The target was ferredoxin from Bacteroidota.

Target sequence: MGKIIFHFEDKTKPSLSFEMEEGDSVLDIAEDNDVELNHNCGGVCACSTCHVYVEKGMDLLQEISDKEEDFIDRARNPKLNSRLGCQCVLEDEGTIEVTIPDQTDIIGHH

Starting minibinder sequence: PSRRARLLARARIIIIEAIIVFIRAKGGMASSREIREFRNFLINLLETGAFSKDVKKFQTKSSRDRREFRRLLQELLAVRRALKQ

Co-folded model of the target and the binder:
Amino acid sequence: MGKIIFHFEDKTKPSLSFEMEEGDSVLDIAEDNDVELNHNCGGVCACSTCHVYVEKGMDLLQEISDKEEDFIDRARNPKLNSRLGCQCVLEDEGTIEVTIPDQTDIIGHH
Amino acid sequence: PSRRARLLARARIIIIEAIIVFIRAKGGMASSREIREFRNFLINLLETGAFSKDVKKFQTKSSRDRREFRRLLQELLAVRRALKQ
């Protein structure tokens, strides 16, 4: 049984915590629990709008692919810990922590 | 050498490679303080799996450098995953 903690770049929003199973993506959990995470591509790794920062537990997640890297490079403020939420699939038991960036300006780029 | 010792030796090699990329990304002019902070960031990532608040200090505008860093970080995290087994 895994766990995800969502932090928000918008400091007015409190962190939220949910259970997460192996095979779930960060985007899956956000959608299931009404956590706001943009995803113009419907979670198929075709845009950068589900961009998150993985703060802890990157080693518990599916490895990044070259396709994901291409879309991360188009995200606003890409960092070394940037991932696409739809590709962050839990593969080992544990807790991951992600930060949802403030993405108000990226609508229309994809 | 033990399995743990082999894994830690691999981690040291990965850290050295990442520092070389870091210096190159700074145009060959990274200060000793910057290098120490980056090394400590990598050690903390290996030990805890957490990206410290300092991750923003290590940003680069070059997409090629960012991809090389991410590849090396994934290799380091693979060592962490193996150490936990």

All structures were computed rather than measured, as was every verdict on whether binding grew stronger, weakened or held steady.

The first variant combined F51L and K84Q. In the starting binder, loop residue Phe51 made a backbone hydrogen bond with target Glu55 and rested against Met58 and Asn81, while Lys84, in binder helix 4, formed a salt bridge with target Asp59. Predicted binding was weaker, and the starting design remained the running best. The variant could not be placed reliably on the target, so its contacts offered no explanation.

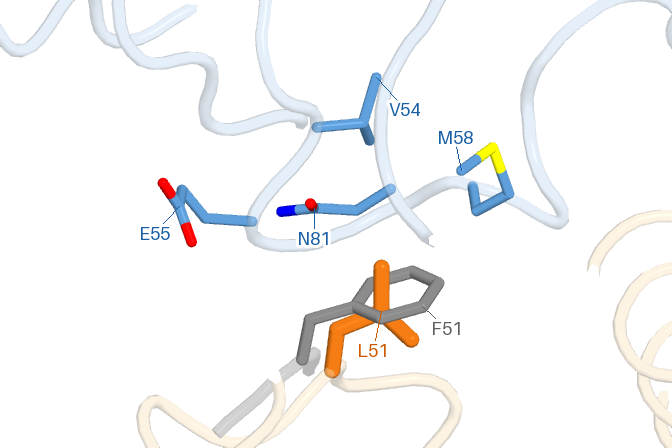
F51L is shown with the old side chain in gray, the new one in orange, and target Val54, Glu55, Met58 and Asn81 in blue. Throughout, dashed lines are the polar contacts of just the one model drawn; the discussion ignores those that don't recur across predictions.

Q59T changed a binder loop glutamine that touched target Lys79 and hydrogen-bonded to the backbone of Pro78 and Leu80. This variant ranked higher and became the running best. Thr59 kept the Lys79 contact and the bond to Leu80, and binder Arg66 now reached Leu80 too. A shorter polar side chain may have held the same backbone with less flexibility to lose.

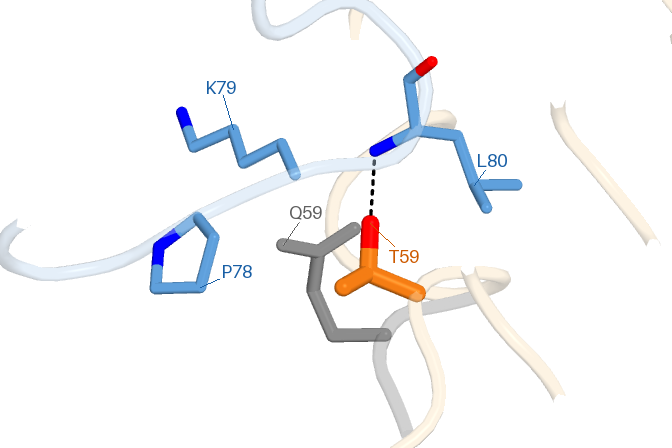
Q59T is shown beside target Pro78, Lys79 and Leu80.

F51Q replaced the binder's aromatic ring beside target Met58 and Asn81 with an amide. It was predicted to impair binding severely and was discarded. No dependable bound arrangement emerged, but a polar group was plausibly a poor substitute for a ring lying against methionine.

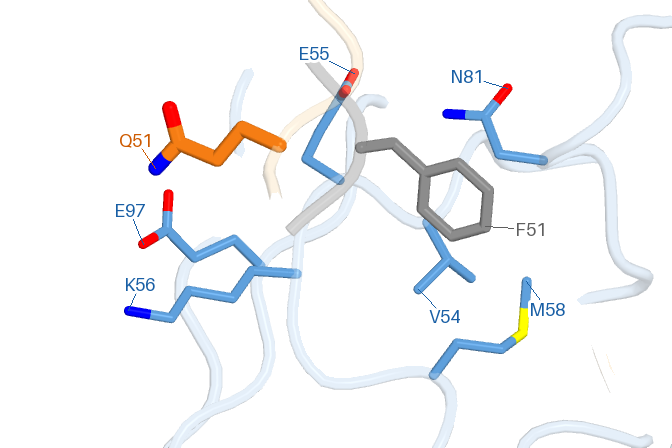
F51Q, superimposed on the earlier design's pose, is shown near target Glu55, Met58 and Asn81.

The next variant paired K56E with K84R. Binder Lys56, in helix 3, had no stable partner, and Lys84 bridged to target Asp59. Predicted binding was stronger, and both replacements were carried forward. Glu56 formed a salt bridge with target Lys79, while Arg84 bridged to Asp59 and Asp92 and hydrogen-bonded to the Asp59 backbone. Better charge matching probably helped, though the gain could not be assigned to either replacement.

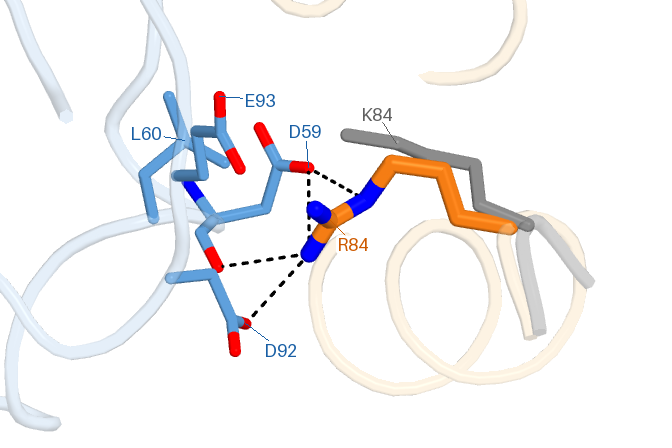
K84R is shown with target Asp59, Leu60, Asp92 and Glu93.

T60P altered a binder loop threonine that had no consistent contact with the target. The replacement was predicted to improve binding and joined the running best. Pro60 settled against target Leu80, as did the binder's neighbouring Thr59. Proline may have both supplied nonpolar surface and stiffened the loop in a useful shape.

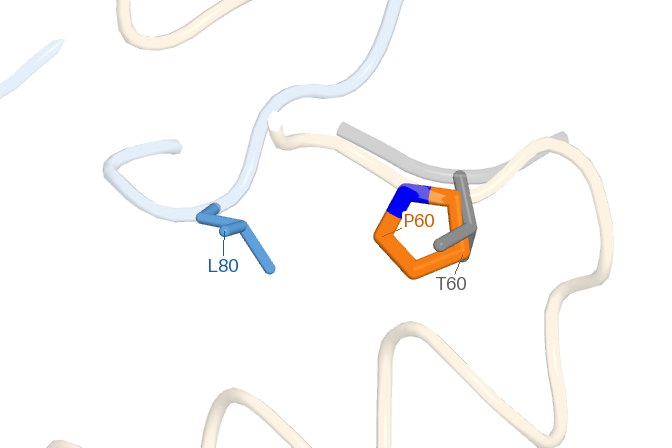
T60P is shown next to target Leu80.

E56K and R84G together changed the binder residues that bridged to target Lys79 and to Asp59 and Asp92, respectively. The variant ranked far lower and was dropped. Lys56 still touched Lys79 but without a salt bridge, and Gly84 had no lasting contact. Repulsion between lysines, lost charge pairing and glycine's tendency to loosen a helix could each have contributed.

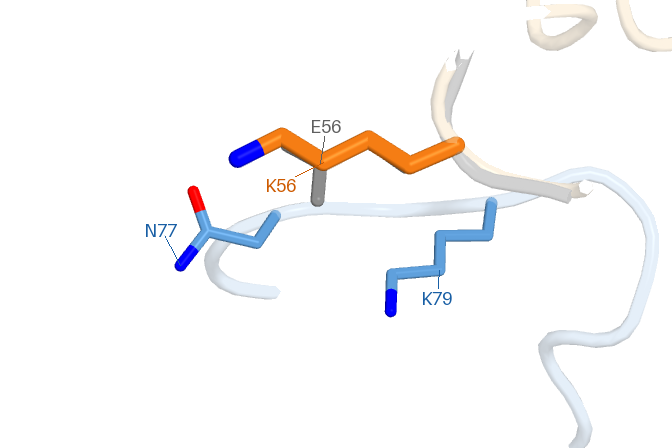
E56K is shown with target Asn77 and Lys79.

F51W was tested with R70Q. Binder Phe51 lay against target Met58 and Asn81, while Arg70, in helix 4, bridged to target Glu69 and Asp73, touched Leu80 and hydrogen-bonded to the Lys79 backbone. The pair was predicted to impair binding, and neither was kept. Trp51 preserved the old contacts and added packing against Glu55 and Leu80, but Gln70 merely touched Glu69, and binder Ser63 lost contact with Asp73. Losing the arginine's network was a likely cost, although the tryptophan's own effect was not isolated.

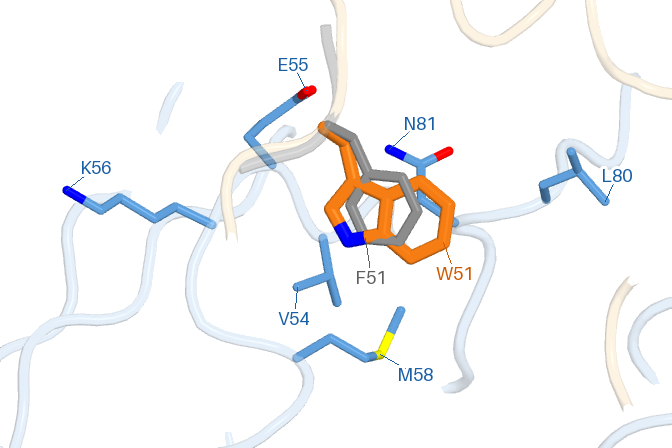
F51W is shown among target Glu55, Met58, Leu80 and Asn81.

F58W and S63Y enlarged binder Phe58, which grazed target Leu80 from helix 3, and Ser63, which met target Asp73 from helix 4. Predicted binding was essentially unchanged, so the running best stood. Trp58 still only brushed Leu80, and Tyr63 stayed against Asp73. Binder Arg67 traded its bridge to target Asp73 for bridges to Asp66 and Glu69. The extra bulk apparently found little new surface to cover.

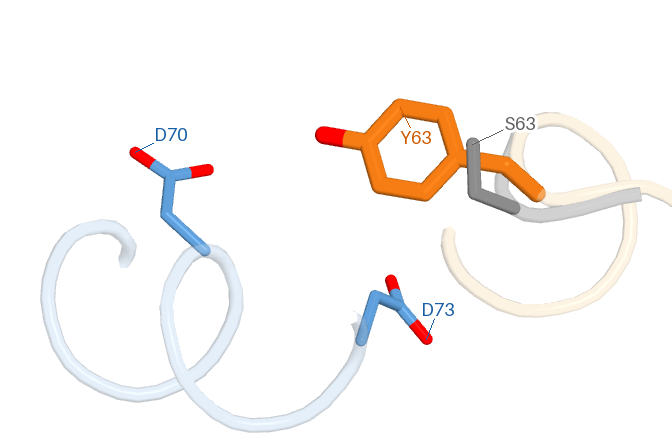
S63Y is shown beside target Asp70 and Asp73.

E56D and R80K preserved the charges of binder Glu56, paired with target Lys79, and of Arg80 in helix 4, paired with target Asp59. The variant ranked about level with the running best and was not adopted. Both new residues touched the same partners without forming salt bridges, and binder Arg81 lost its bridge to target Glu91. These particular pairings therefore seemed dispensable, at least with the charges retained.

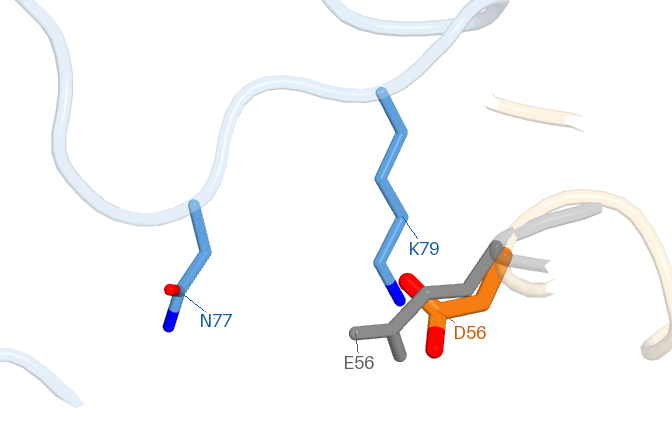
E56D is shown near target Asn77 and Lys79.

A50K lengthened a binder loop alanine that sat against the target's Lys56. It made no appreciable difference to predicted binding, and alanine was retained. Lys50 made the same contact and gained no other, suggesting that the position had room for a longer side chain but little use for this one.

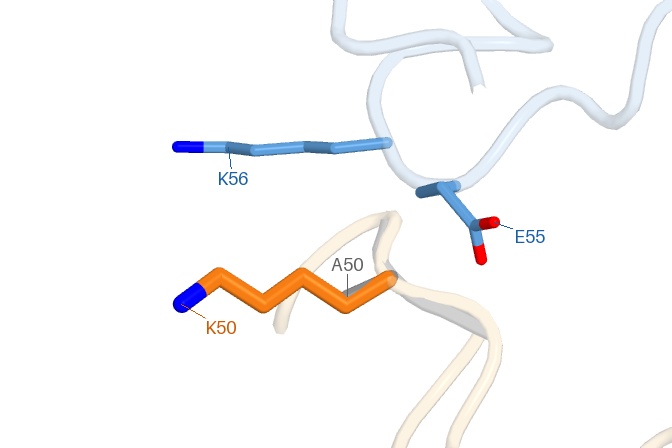
A50K is shown with target Glu55 and Lys56.

E56S removed the charge from the binder glutamate that bridged to target Lys79. Predicted binding held steady, and the running best kept Glu56. Ser56 hydrogen-bonded to Lys79, so a neutral polar contact appeared able to stand in for the salt bridge.

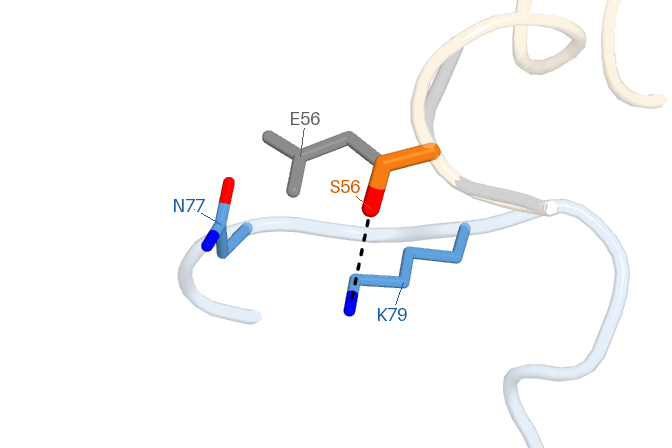
E56S is shown alongside target Asn77 and Lys79.

G49Y and T59V both fell in binder loops. Gly49 shared a backbone hydrogen bond with target Gly57, while Thr59 lay against target Lys79 and Leu80 and bonded to the Leu80 backbone. Predicted binding was much weaker, and the variant was set aside. Its position on the target was too uncertain to reveal contacts. Tyrosine may have disfavored a backbone shape open to glycine, and valine lacked threonine's hydroxyl, but these effects could not be separated.

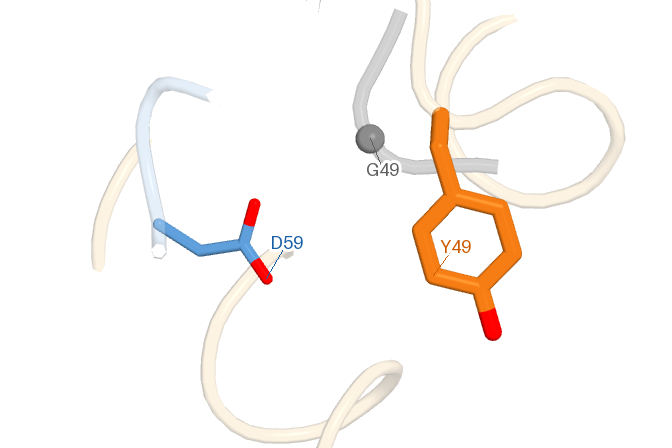
G49Y is shown near target Asp59.

F69L and L73I reshaped binder Phe69 and Leu73, which both pressed against target Leu80 from helix 4. The variant ranked higher and became the running best. Leu69 and Ile73 still met Leu80, while binder Arg67 lost its bridge to target Asp73. The contacts did not explain the gain, though the new shapes may have fitted better around the leucine.

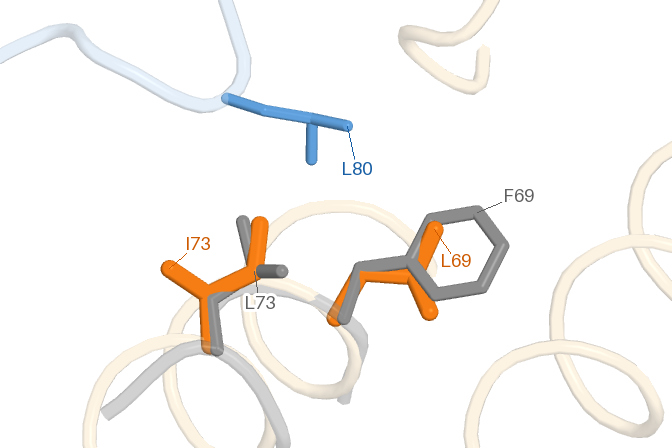
F69L and L73I are shown with target Leu80.

R84K restored lysine at the binder position where arginine bridged to target Asp59 and Asp92. The ranking was about the same, and Arg84 stayed. Lys84 paired only with Asp59, which suggested that reaching Asp92 from here added little.

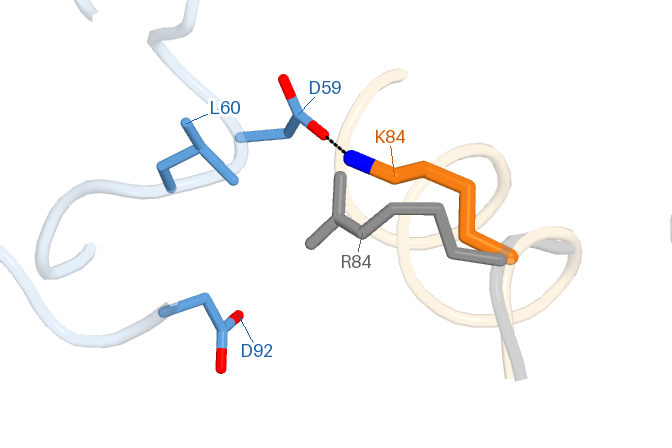
R84K is shown beside target Asp59, Leu60 and Asp92.

T59I came with S63K. Binder Thr59 touched target Lys79 and Leu80 and bonded to the latter's backbone, and Ser63 rested on target Asp73. This variant ranked lower and was not kept. Lys63 maintained the Asp73 contact, but Ile59 touched only Lys79. Binder Pro60 also lost contact with Leu80, and Arg66 with target Pro78. As with valine, removing the hydroxyl may have unsettled the loop, although S63K could have shared the blame.

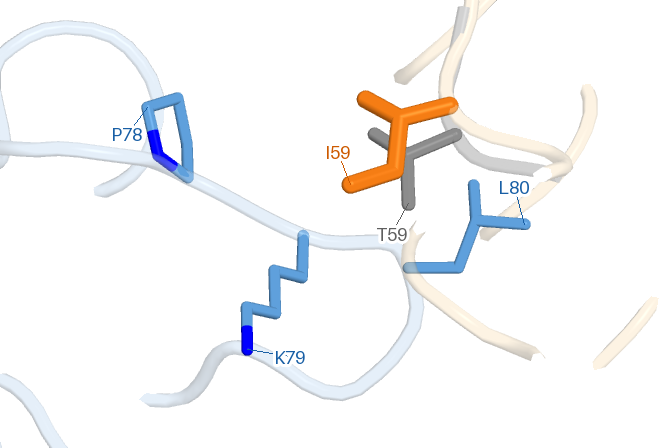
T59I is shown with target Pro78, Lys79 and Leu80.

E56G and P60I replaced the binder glutamate paired with target Lys79 and the proline lying against target Leu80. Together they were predicted to impair binding greatly, leaving the running best in place. Gly56 and Ile60 scarcely reached those partners. Binder Val55 lost contact with Leu80, and Thr59 lost both its Lys79 contact and its hydrogen bond, although Arg67 gained contacts with target Asp70 and Asp73. Adding glycine while removing proline probably made this stretch of the binder too mobile.

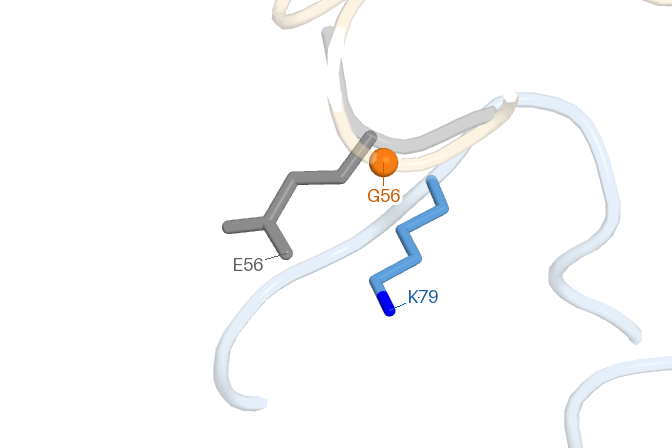
E56G is shown next to target Lys79.

The best design overall was the F69L and L73I variant, which also carried K56E, Q59T, T60P and K84R. It ranked far higher than the starting design, and its interface was modelled with confidence.

Final sequence: PSRRARLLARARIIIIEAIIVFIRAKGGMASSREIREFRNFLINLLETGAFSKDVEKFTPKSSRDRRELRRLIQELLAVRRALRQ

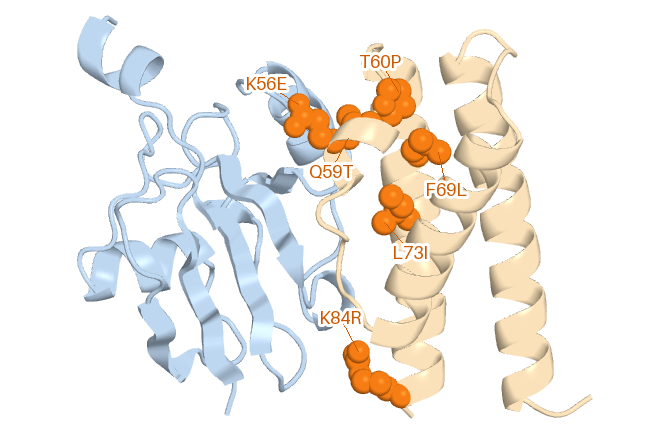
The whole final complex is shown with the target in pale blue, the binder in pale orange, and side chains that differ from the start as orange spheres.

The predictions favored a binder that surrounded target Leu80 with compact side chains: Val55, Thr59, Pro60, Leu69 and Ile73. Position 59 did best with a small polar residue able to hydrogen-bond to the target backbone, and position 60 with proline. Nearby, binder Gly49 and Phe51 bonded through their backbones to target Gly57 and Glu55, with the phenylalanine ring covering Met58 and Asn81.

Along helix 4, the favored design met the target's acidic surface with positive charge. Binder Arg66, Arg67 and Arg70 faced the patch formed by Asp66, Glu69, Asp70 and Asp73, while Arg80, Arg81 and Arg84 faced Asp59, Glu91 and Asp92. Between these groups, binder Gln74 touched target Ile64, and Leu77 lay against Met58 and Asp59. Lysine served about as well as arginine at binder position 84, and position 56 accepted an acidic residue or serine opposite target Lys79.

The clearest single replacement to avoid was glutamine for binder Phe51. With less certainty, because the replacements came in pairs, the predictions also disfavored a bulky residue at binder position 49, a nonpolar one at 59, lysine at 56, glycine at 56 or 84, and the loss of Pro60 or Arg70.